Interviewer: The target is a plasmid stabilisation system protein from Bacillota, with this sequence: MQLKLSKQAQKYLDSVDSNTRKKLYKALEQLSKLEGNIVKLKGTNNCYRYKIAHYRILFKWDKGDIMITVAEINTRTNIKY

The starting minibinder is: QLRVTIQIIPEGSSPDERLMLIIIAGILPLIMAKRNGLSKSELRRIYKAFDKQFNKVKSKKIKDAKEFFKDYFEIFLQ

Predicted complex (target, then binder):
């Protein structure tokens, strides 16, 4: 899958600081491949974890319900999945 | 009827990082939904749920970030 950006989308990339831009490109590259970056959580149905930088993204998909939680890696409170 | 629930816990996040996180957090379910054969209307419902999240960020870059996410989402409709 190859991303082709409009001029307006390119303005966003040009406007963010260098560190944020690098993280975004890394995540896009990793997600486009979707190989080994998603871990199924033990003891749950259709609950997955994706890690990028110091964040984790918890993803649960139960038929008609999609739930996404973004938290810092060392934050364990208020995650109920 | 697809329901999308989003919770972003942004301790220490800058506005630029929050916009980035919304983009990344939205791309993942789009990829998973596409791989599992969800319809274009279901993909659009996921897109719209995340598109609203950008409005919660205090940033002058919301429109540009939304356009970035829209451009990425359009790939899934092809």
């Amino acid at each position: 899958m190859q991303l082709k950006l409009s001029k307006q989308a390119q303005k966003y990339l040009d406007s963010v600081d260098s560190n944020t831009r690098k993280k975004l490109y890394k995540a896009l590259e990793q997600l486009s491949k979707l190989e080994g970056n998603i871990v199924k959580l033990k003891g749950t149905n259709n609950c997955y974890r994706y890690k990028i930088a110091h964040y984790r993204i918890l993803f649960k998909w139960d038929k008609g319900d999609i739930m996404i939680t973004v938290a810092e890696i060392n934050t364990r409170t208020n995650i109920k999945y | 009827q697809l329901r999308v629930t989003i919770q972003i816990i942004p301790e220490g996040s800058s506005p630029d990082e929050r916009l980035m996180l919304i983009i990344i957090a939205g791309i993942l379910p789009l990829i998973m939904a596409k791989r599992n054969g969800l319809s274009k209307s279901e993909l659009r419902r996921i897109y719209k749920a995340f598109d609203k999240q950008f409005n919660k960020v205090k940033s002058k870059k919301i429109k540009d970030a939304k356009e970035f996410f829209k451009d990425y989402f359009e790939i899934f409709l092809q």

Designer: Every structure here is modelled and every effect on binding is predicted from those models, not measured.

Interviewer: Binder Ile9 makes a backbone hydrogen bond with target Val70, and binder Arg35 rests against target Leu34. Is arginine in place of Ile9, with phenylalanine in place of Arg35, bad news for binding?

Designer: Yes, it's predicted to be very bad news. Both contacts survive, and although binder Ile75 leaves target Met1, that hardly explains the drop.

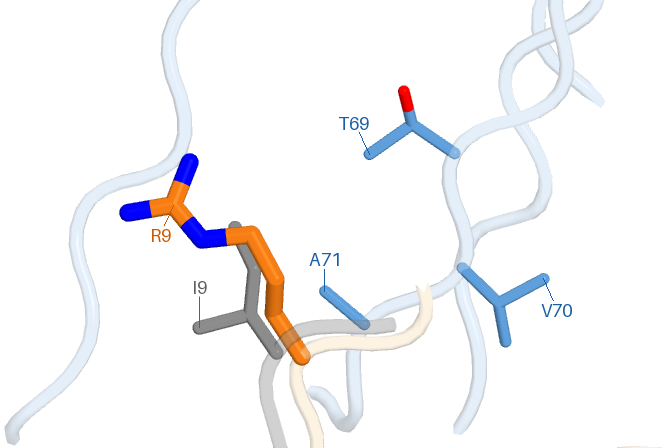
Arginine in place of Ile9 near target Thr69, Val70 and Ala71, with the old side chain gray, the new orange and target residues blue. Only one of the repeated predictions is pictured each time, with dashes for its possible hydrogen bonds; the text goes by what most predictions agree on, which may be fewer bonds.

Interviewer: Besides Ile9, the binder has Asp16 by target Val16 and Asp17, Ile23 against target Tyr12 and Leu24, and Ile31 against target Leu31 and Leu34. Weaker or stronger: valine in place of Ile9, threonine in place of Asp16, and tryptophan in place of both Ile23 and Ile31?

Designer: Much weaker, by prediction. Thr16 removes a like-charge pairing, but the tryptophans trade target Tyr12, Leu24 and Leu31 for Leu28 and Met1. Their rings may be too bulky here.

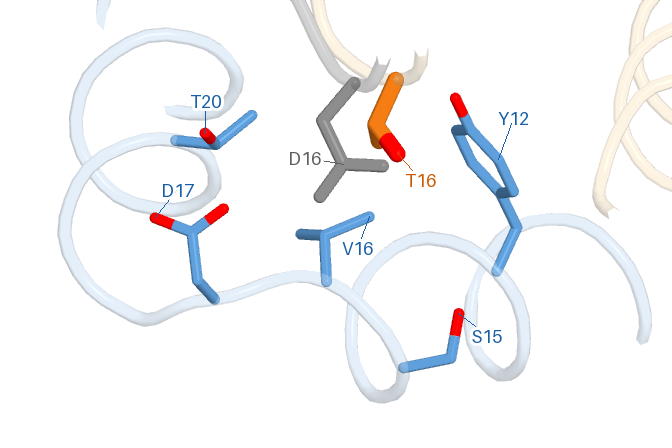
Threonine in place of Asp16, near target Tyr12, Val16 and Asp17.

Interviewer: Binder Arg3 pairs with the backbone of target Gly64 and Ile66, and Val4 grazes the latter. Binder Leu21 meets target Tyr55 and Val70, and Glu67 meets target Gln8. How would tyrosine in place of Arg3, alanine in place of Val4, valine in place of Leu21 and leucine in place of Glu67 change the interaction?

Designer: They're expected to weaken it. Tyr3 loses the bond to target Gly64, possibly loosening the strand pairing, while the other three keep their partners.

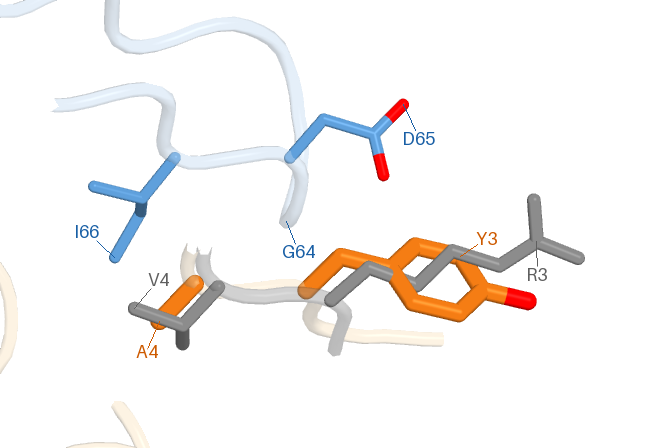
Tyrosine in place of Arg3 and alanine in place of Val4, beside target Gly64, Asp65 and Ile66.

Interviewer: Binder Gln7 pairs with target Ile68 and Val70 and touches Thr69, while binder Glu11 brushes target Glu72. Rate serine in place of Gln7 plus arginine in place of Glu11 as positive, negative or null for affinity.

Designer: Null, most likely, in the model. Arg11 finds no lasting partner. Ser7 keeps the pairing, presumably because those hydrogen bonds use its backbone.

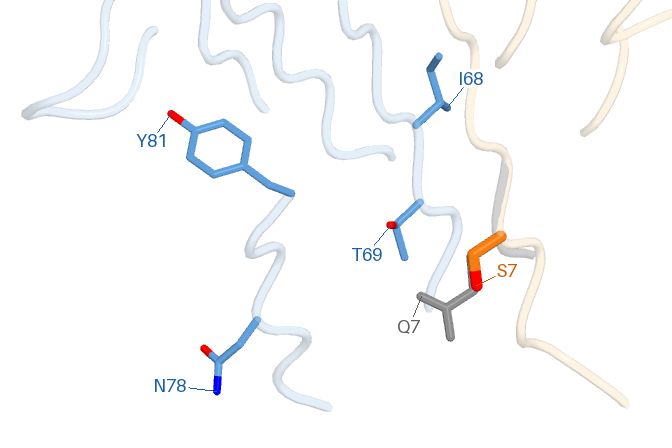
Serine in place of Gln7, near target Ile68 and Thr69.

Interviewer: Binder Leu2 lies against target Ile66, and Ala65 against target Tyr12. Is methionine in place of Leu2, with serine in place of Ala65, bad news?

Designer: Yes, predicted binding is far worse. The model finds no reliable arrangement for the complex, so contacts can't tell us why.

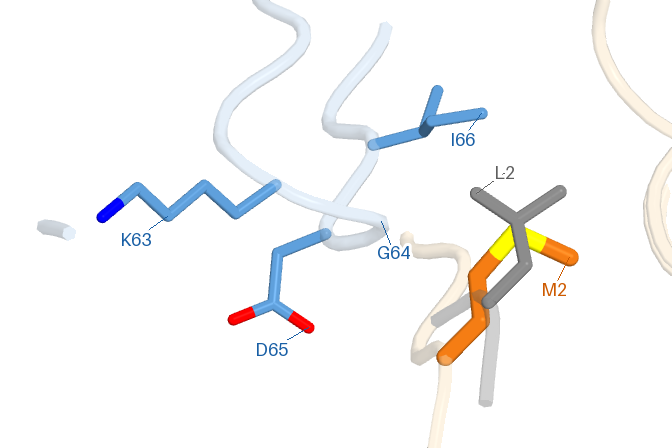
Methionine in place of Leu2, near target Gly64 and Ile66.

Interviewer: Binder Met32 touches target Leu34 and Phe59; Leu38, target Trp61; Asp64, target Lys11 and Tyr12; and Ile75, target Met1 and Leu3. Weaker or stronger: phenylalanine in place of both Met32 and Leu38, leucine in place of Asp64 and glutamine in place of Ile75?

Designer: Neither, as computed. Phe32 adds target Tyr48 and Gln75 bonds to the backbone of target Lys4, but Phe38 leaves target Trp61. Gains and losses may cancel.

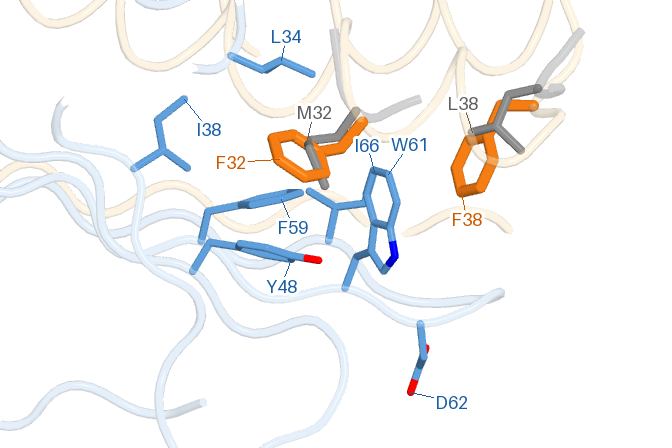
Phenylalanine in place of both Met32 and Leu38, near target Tyr48, Phe59 and Trp61.

Interviewer: Binder Asp71 hydrogen-bonds to target Ser6, Ile27 meets target Leu28 and Leu31, and Glu11 and Leu21 sit as before. How would histidine in place of Glu11, threonine in place of Leu21, leucine in place of Ile27 and alanine in place of Asp71 change the interaction?

Designer: They're predicted to weaken it. Alanine's side chain cannot bond to target Ser6, Thr21 loses target Val70, and Leu27 loses target Leu28. Any of these could contribute.

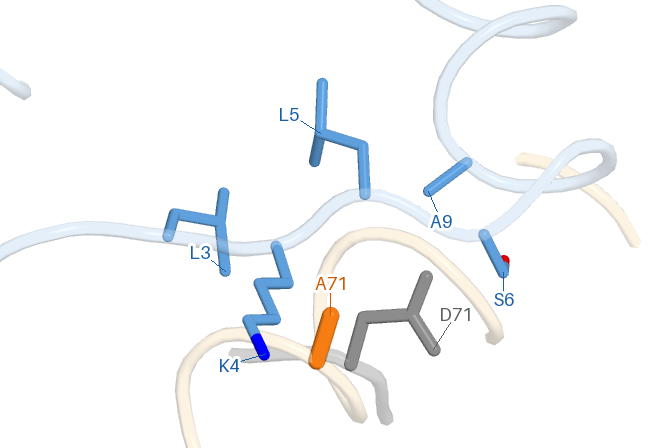
Alanine in place of Asp71, near target Leu5 and Ser6.

Interviewer: Binder Arg3 pairs with target Gly64 and Ile66, Ile8 touches target Val70, Ile23 target Tyr12 and Leu24, and Phe76 target Met1. Rate glutamate in place of Arg3, glutamine in place of Ile8, tyrosine in place of Ile23 and arginine in place of Phe76.

Designer: Strongly negative for predicted affinity, with no trustworthy placement of the binder. Putting polar groups at hydrophobic contacts is a plausible cause.

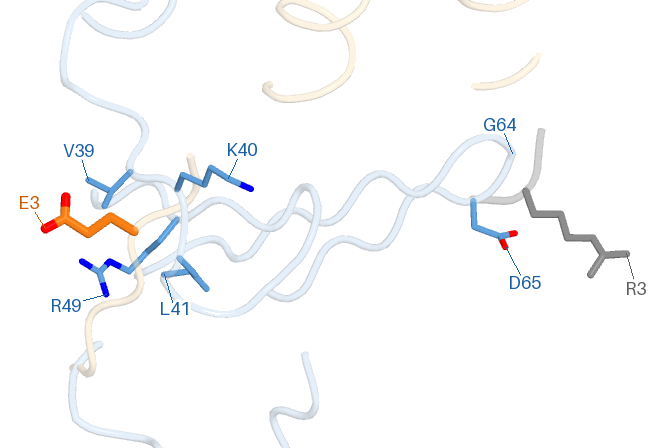
Glutamate in place of Arg3, laid onto the earlier design's pose near target Gly64 and Asp65.

Interviewer: Binder Glu11 skims target Glu72, Leu19 touches target Tyr12, Asn36 touches target Trp61, and Asp71 bonds to target Ser6. Are proline in place of Glu11, phenylalanine in place of Leu19, glutamine in place of Asn36 and glutamate in place of Asp71 bad news?

Designer: No, they're predicted to be good news, and this becomes the working design. The binder shifts, Phe19 spans target Tyr12, Val16 and Leu24, and Glu71 keeps the Ser6 bonds. Pro11 and Gln36 have no stable partners. Broader hydrophobic contact may outweigh binder Glu17's lost salt bridge with target Lys23, though no replacement is tested alone.

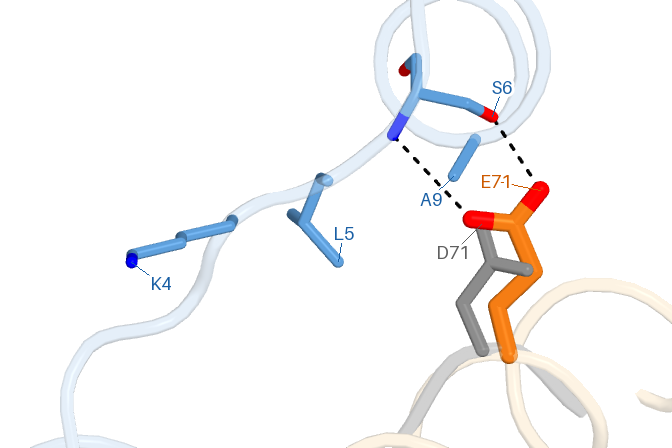
Glutamate in place of Asp71, near target Leu5, Ser6 and Ala9.

Interviewer: Binder Met20 now sits among target Thr20, Leu24 and Ile52, while Arg35 just reaches target Leu34. Weaker or stronger: lysine in place of Met20 and valine in place of Arg35?

Designer: Far weaker in the prediction, and the binder's position becomes uncertain. Burying lysine's charge in a largely hydrophobic patch could be responsible.

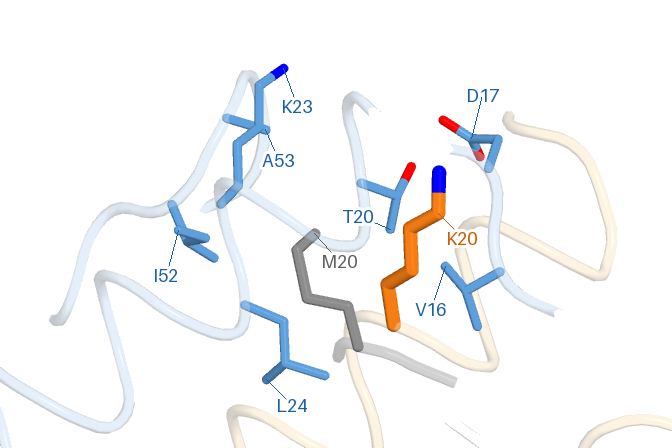
Lysine in place of Met20, laid onto the earlier design's pose near target Thr20, Leu24 and Ile52.

Interviewer: Binder Pro10 leans on target Tyr55, and Ile75 on target Met1. How would tyrosine in place of Pro10 and glutamate in place of Ile75 change the interaction?

Designer: They're expected to weaken it greatly. Both contacts become marginal. Tyrosine may be too large for that loop, and glutamate may suit methionine poorly.

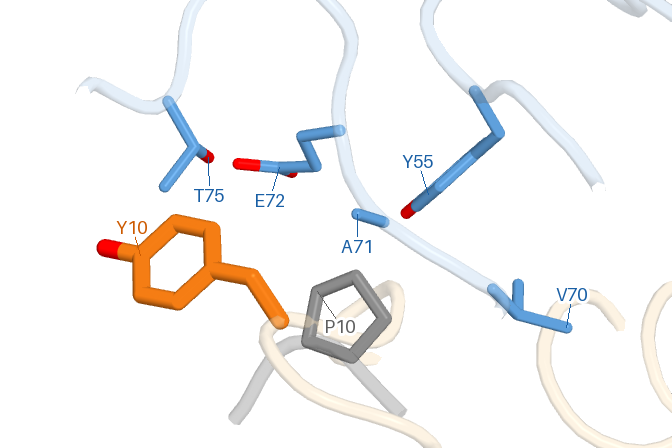
Tyrosine in place of Pro10, near target Tyr55, Val70 and Glu72.

Interviewer: Binder Phe68 nestles among target Leu5, Ala9, Leu13 and Leu28. Binder Gln1 grazes target Gly64, Ala25 target Ile57 and Ile68, and Arg35 target Leu34. Rate arginine in place of Gln1, valine in place of Ala25, lysine in place of Arg35 and tyrosine in place of Phe68.

Designer: Very negative, by prediction, with no dependable complex. Tyrosine's hydroxyl may be unwelcome in that nonpolar pocket, but the other replacements could matter too.

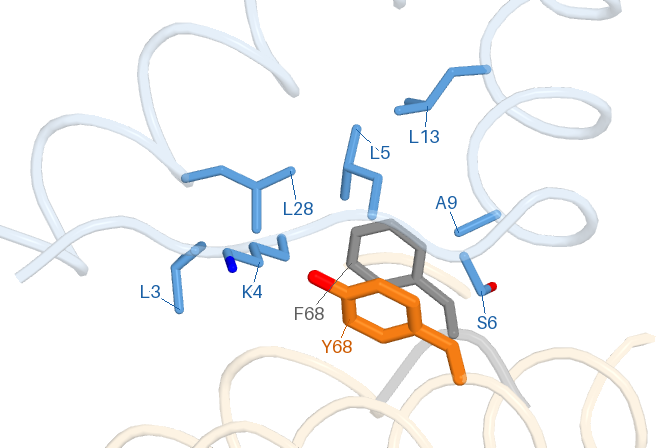
Tyrosine in place of Phe68, near target Leu5, Ala9, Leu13 and Leu28.

Interviewer: Binder Pro10 touches target Tyr55, and Pro29, within the binder's first helix, touches target Ile66. Is alanine in place of both prolines bad news?

Designer: No, the prediction is good news, and this becomes the working design. The binder shifts: Ala10 keeps target Tyr55, though Glu17 loses it, and Ala29 meets target Phe59 and Ile68. Alanine restores a backbone hydrogen-bond donor, so the helix may sit better, but either replacement could supply the gain.

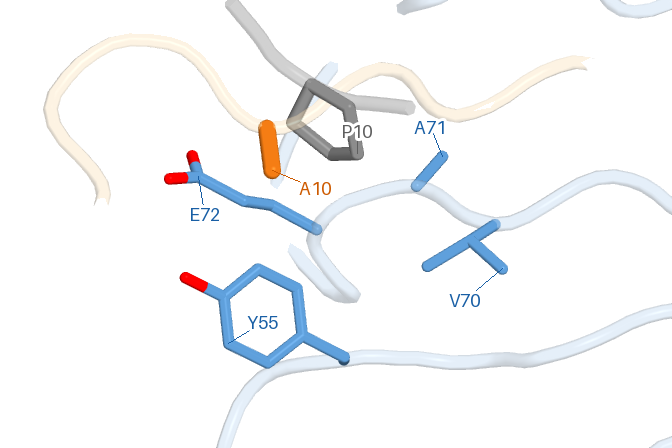
Alanine in place of Pro10, near target Tyr55 and Val70.

Interviewer: Binder Phe50 touches target Ile68, Ala65 touches target Tyr12, Glu71 bonds to target Ser6, and Tyr72 brushes target Met1. Weaker or stronger: tyrosine in place of Phe50, leucine in place of both Ala65 and Glu71, and threonine in place of Tyr72?

Designer: Much weaker, as modelled. The Ser6 bonds vanish, the binder moves, and its Arg3 swaps target Gly64 and Ile66 for Asp62. Losing a polar anchor and disturbing the strand probably both hurt.

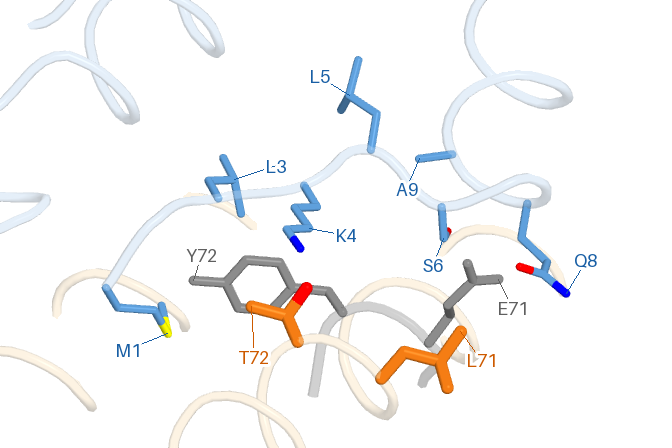
Leucine in place of Glu71 and threonine in place of Tyr72, near target Leu3 and Ser6.

Interviewer: Binder Pro11 skims target Glu72, Met32 meets target Tyr48 and Phe59, and Glu71 and Tyr72 still face target Ser6 and Met1. How would glycine in place of Pro11, phenylalanine in place of Met32, aspartate in place of Glu71 and isoleucine in place of Tyr72 change the interaction?

Designer: They're predicted to weaken it. Asp71 bonds only to the side chain of target Ser6, and binder Ala29 loses target Phe59. Those losses, or a floppier glycine loop, might explain it.

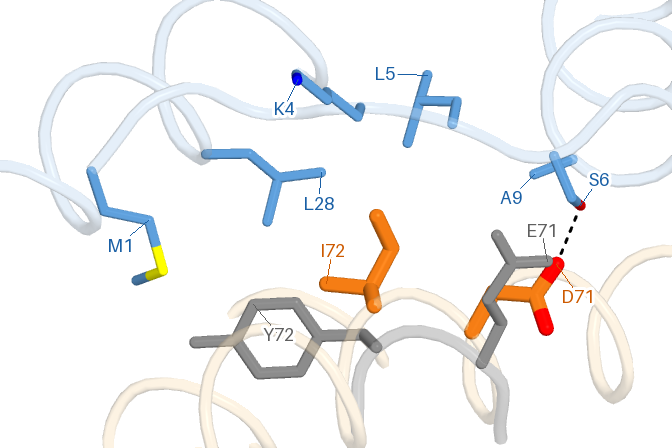
Aspartate in place of Glu71 and isoleucine in place of Tyr72, near target Ser6, Ala9 and Leu28.

Interviewer: Binder Glu67 touches target Gln8, while Ile75 now lacks a regular partner. Rate aspartate in place of Glu67 and glutamine in place of Ile75.

Designer: Null for predicted affinity, most likely, so neither is kept. Asp67 bonds to target Gln8, and Gln75 to the backbone of target Lys4. These hydrogen bonds may merely replace ones with water.

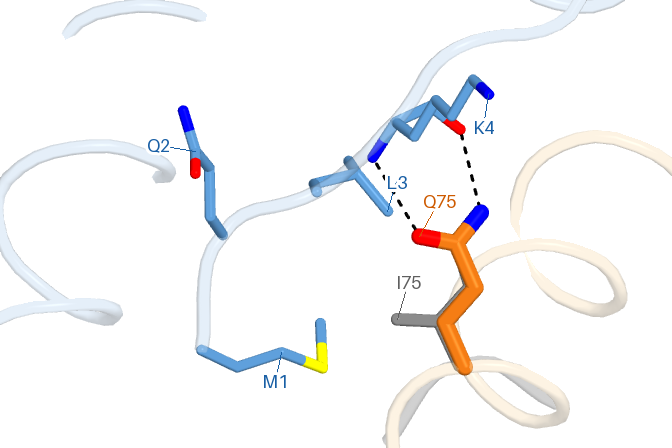
Glutamine in place of Ile75, near target Met1 and Lys4.

Interviewer: Binder Gln36 now bonds to target Asn46, Lys61 to target Ser15 and Glu71 to target Ser6, while Asp64 touches target Tyr12. Are asparagine in place of Gln36, arginine in place of Lys61, lysine in place of Asp64 and aspartate in place of Glu71 bad news?

Designer: Yes, very bad news for computed binding. Asp71 keeps the Ser6 bonds, so likelier causes are the lost bonds to target Asn46 and Ser15, or Lys64 meeting the like-charged target Lys11.

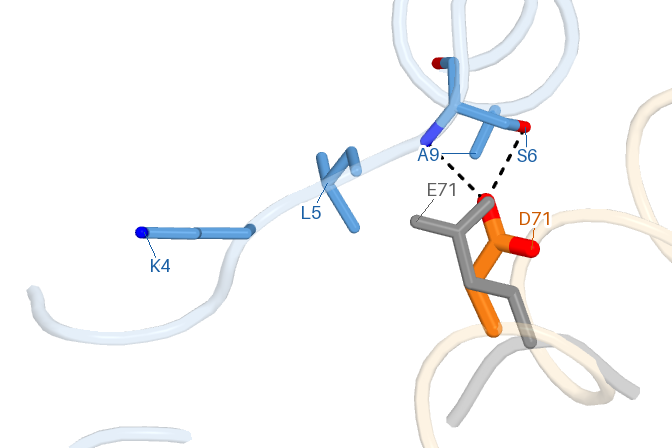
Aspartate in place of Glu71, near target Leu5 and Ser6.

Interviewer: Binder Ile24 sits among target Leu24, Ala27, Tyr50, Ile52 and Ile57. Binder Val4 grazes the target strand that Gln7 pairs with, and Ala65 touches target Tyr12. Weaker or stronger: serine in place of Val4, isoleucine in place of Gln7, alanine in place of Ile24 and leucine in place of Ala65?

Designer: Far weaker, by prediction, with no convincing bound arrangement. Alanine may leave a cavity where isoleucine fills a hydrophobic pocket.

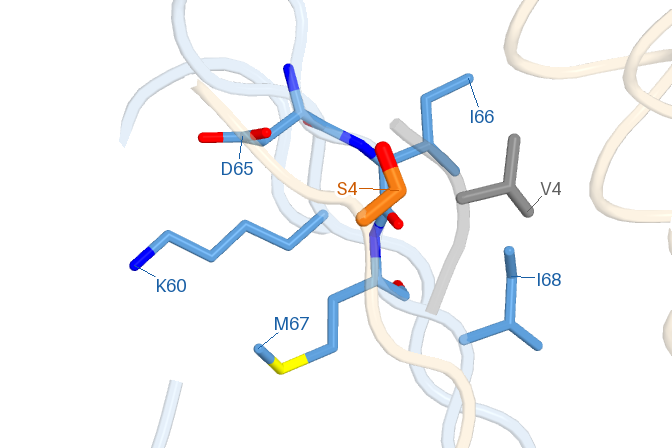
Serine in place of Val4, laid onto the earlier design's pose near target Ile66 and Ile68.

Interviewer: Which design comes out best?

Designer: The working design, predicted to bind far better than the start. It carries alanine in place of Pro10 and Pro29, proline in place of Glu11, phenylalanine in place of Leu19, glutamine in place of Asn36 and glutamate in place of Asp71: QLRVTIQIIAPGSSPDERFMLIIIAGILALIMAKRQGLSKSELRRIYKAFDKQFNKVKSKKIKDAKEFFKEYFEIFLQ

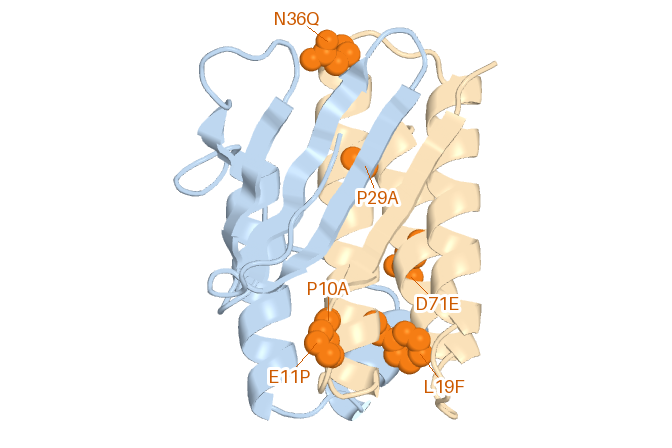
The whole final complex, with the target pale blue, the binder pale orange and side chains that differ from the start as orange spheres.

Interviewer: What does this target want from a binder?

Designer: The predictions favor a strand whose positions 3, 5, 7 and 9 pair, backbone to backbone, along target Gly64 to Val70. They favor hydrophobic helix faces, with binder Phe19, Met20, Ile23, Ile24, Leu28 and Phe68 covering the target's nonpolar surface, and small alanines at 10 and 29. Polar partners suit target Ser6, Ser15 and Asn46, supplied here by binder Glu71, Lys61 and Gln36.

Because the replacements come in groups, individual preferences remain inferences. Still, the predictions argue against polar groups at binder 20 or 68, bulky rings at 10 or 23, shrinking Ile24, and nonpolar side chains at 71.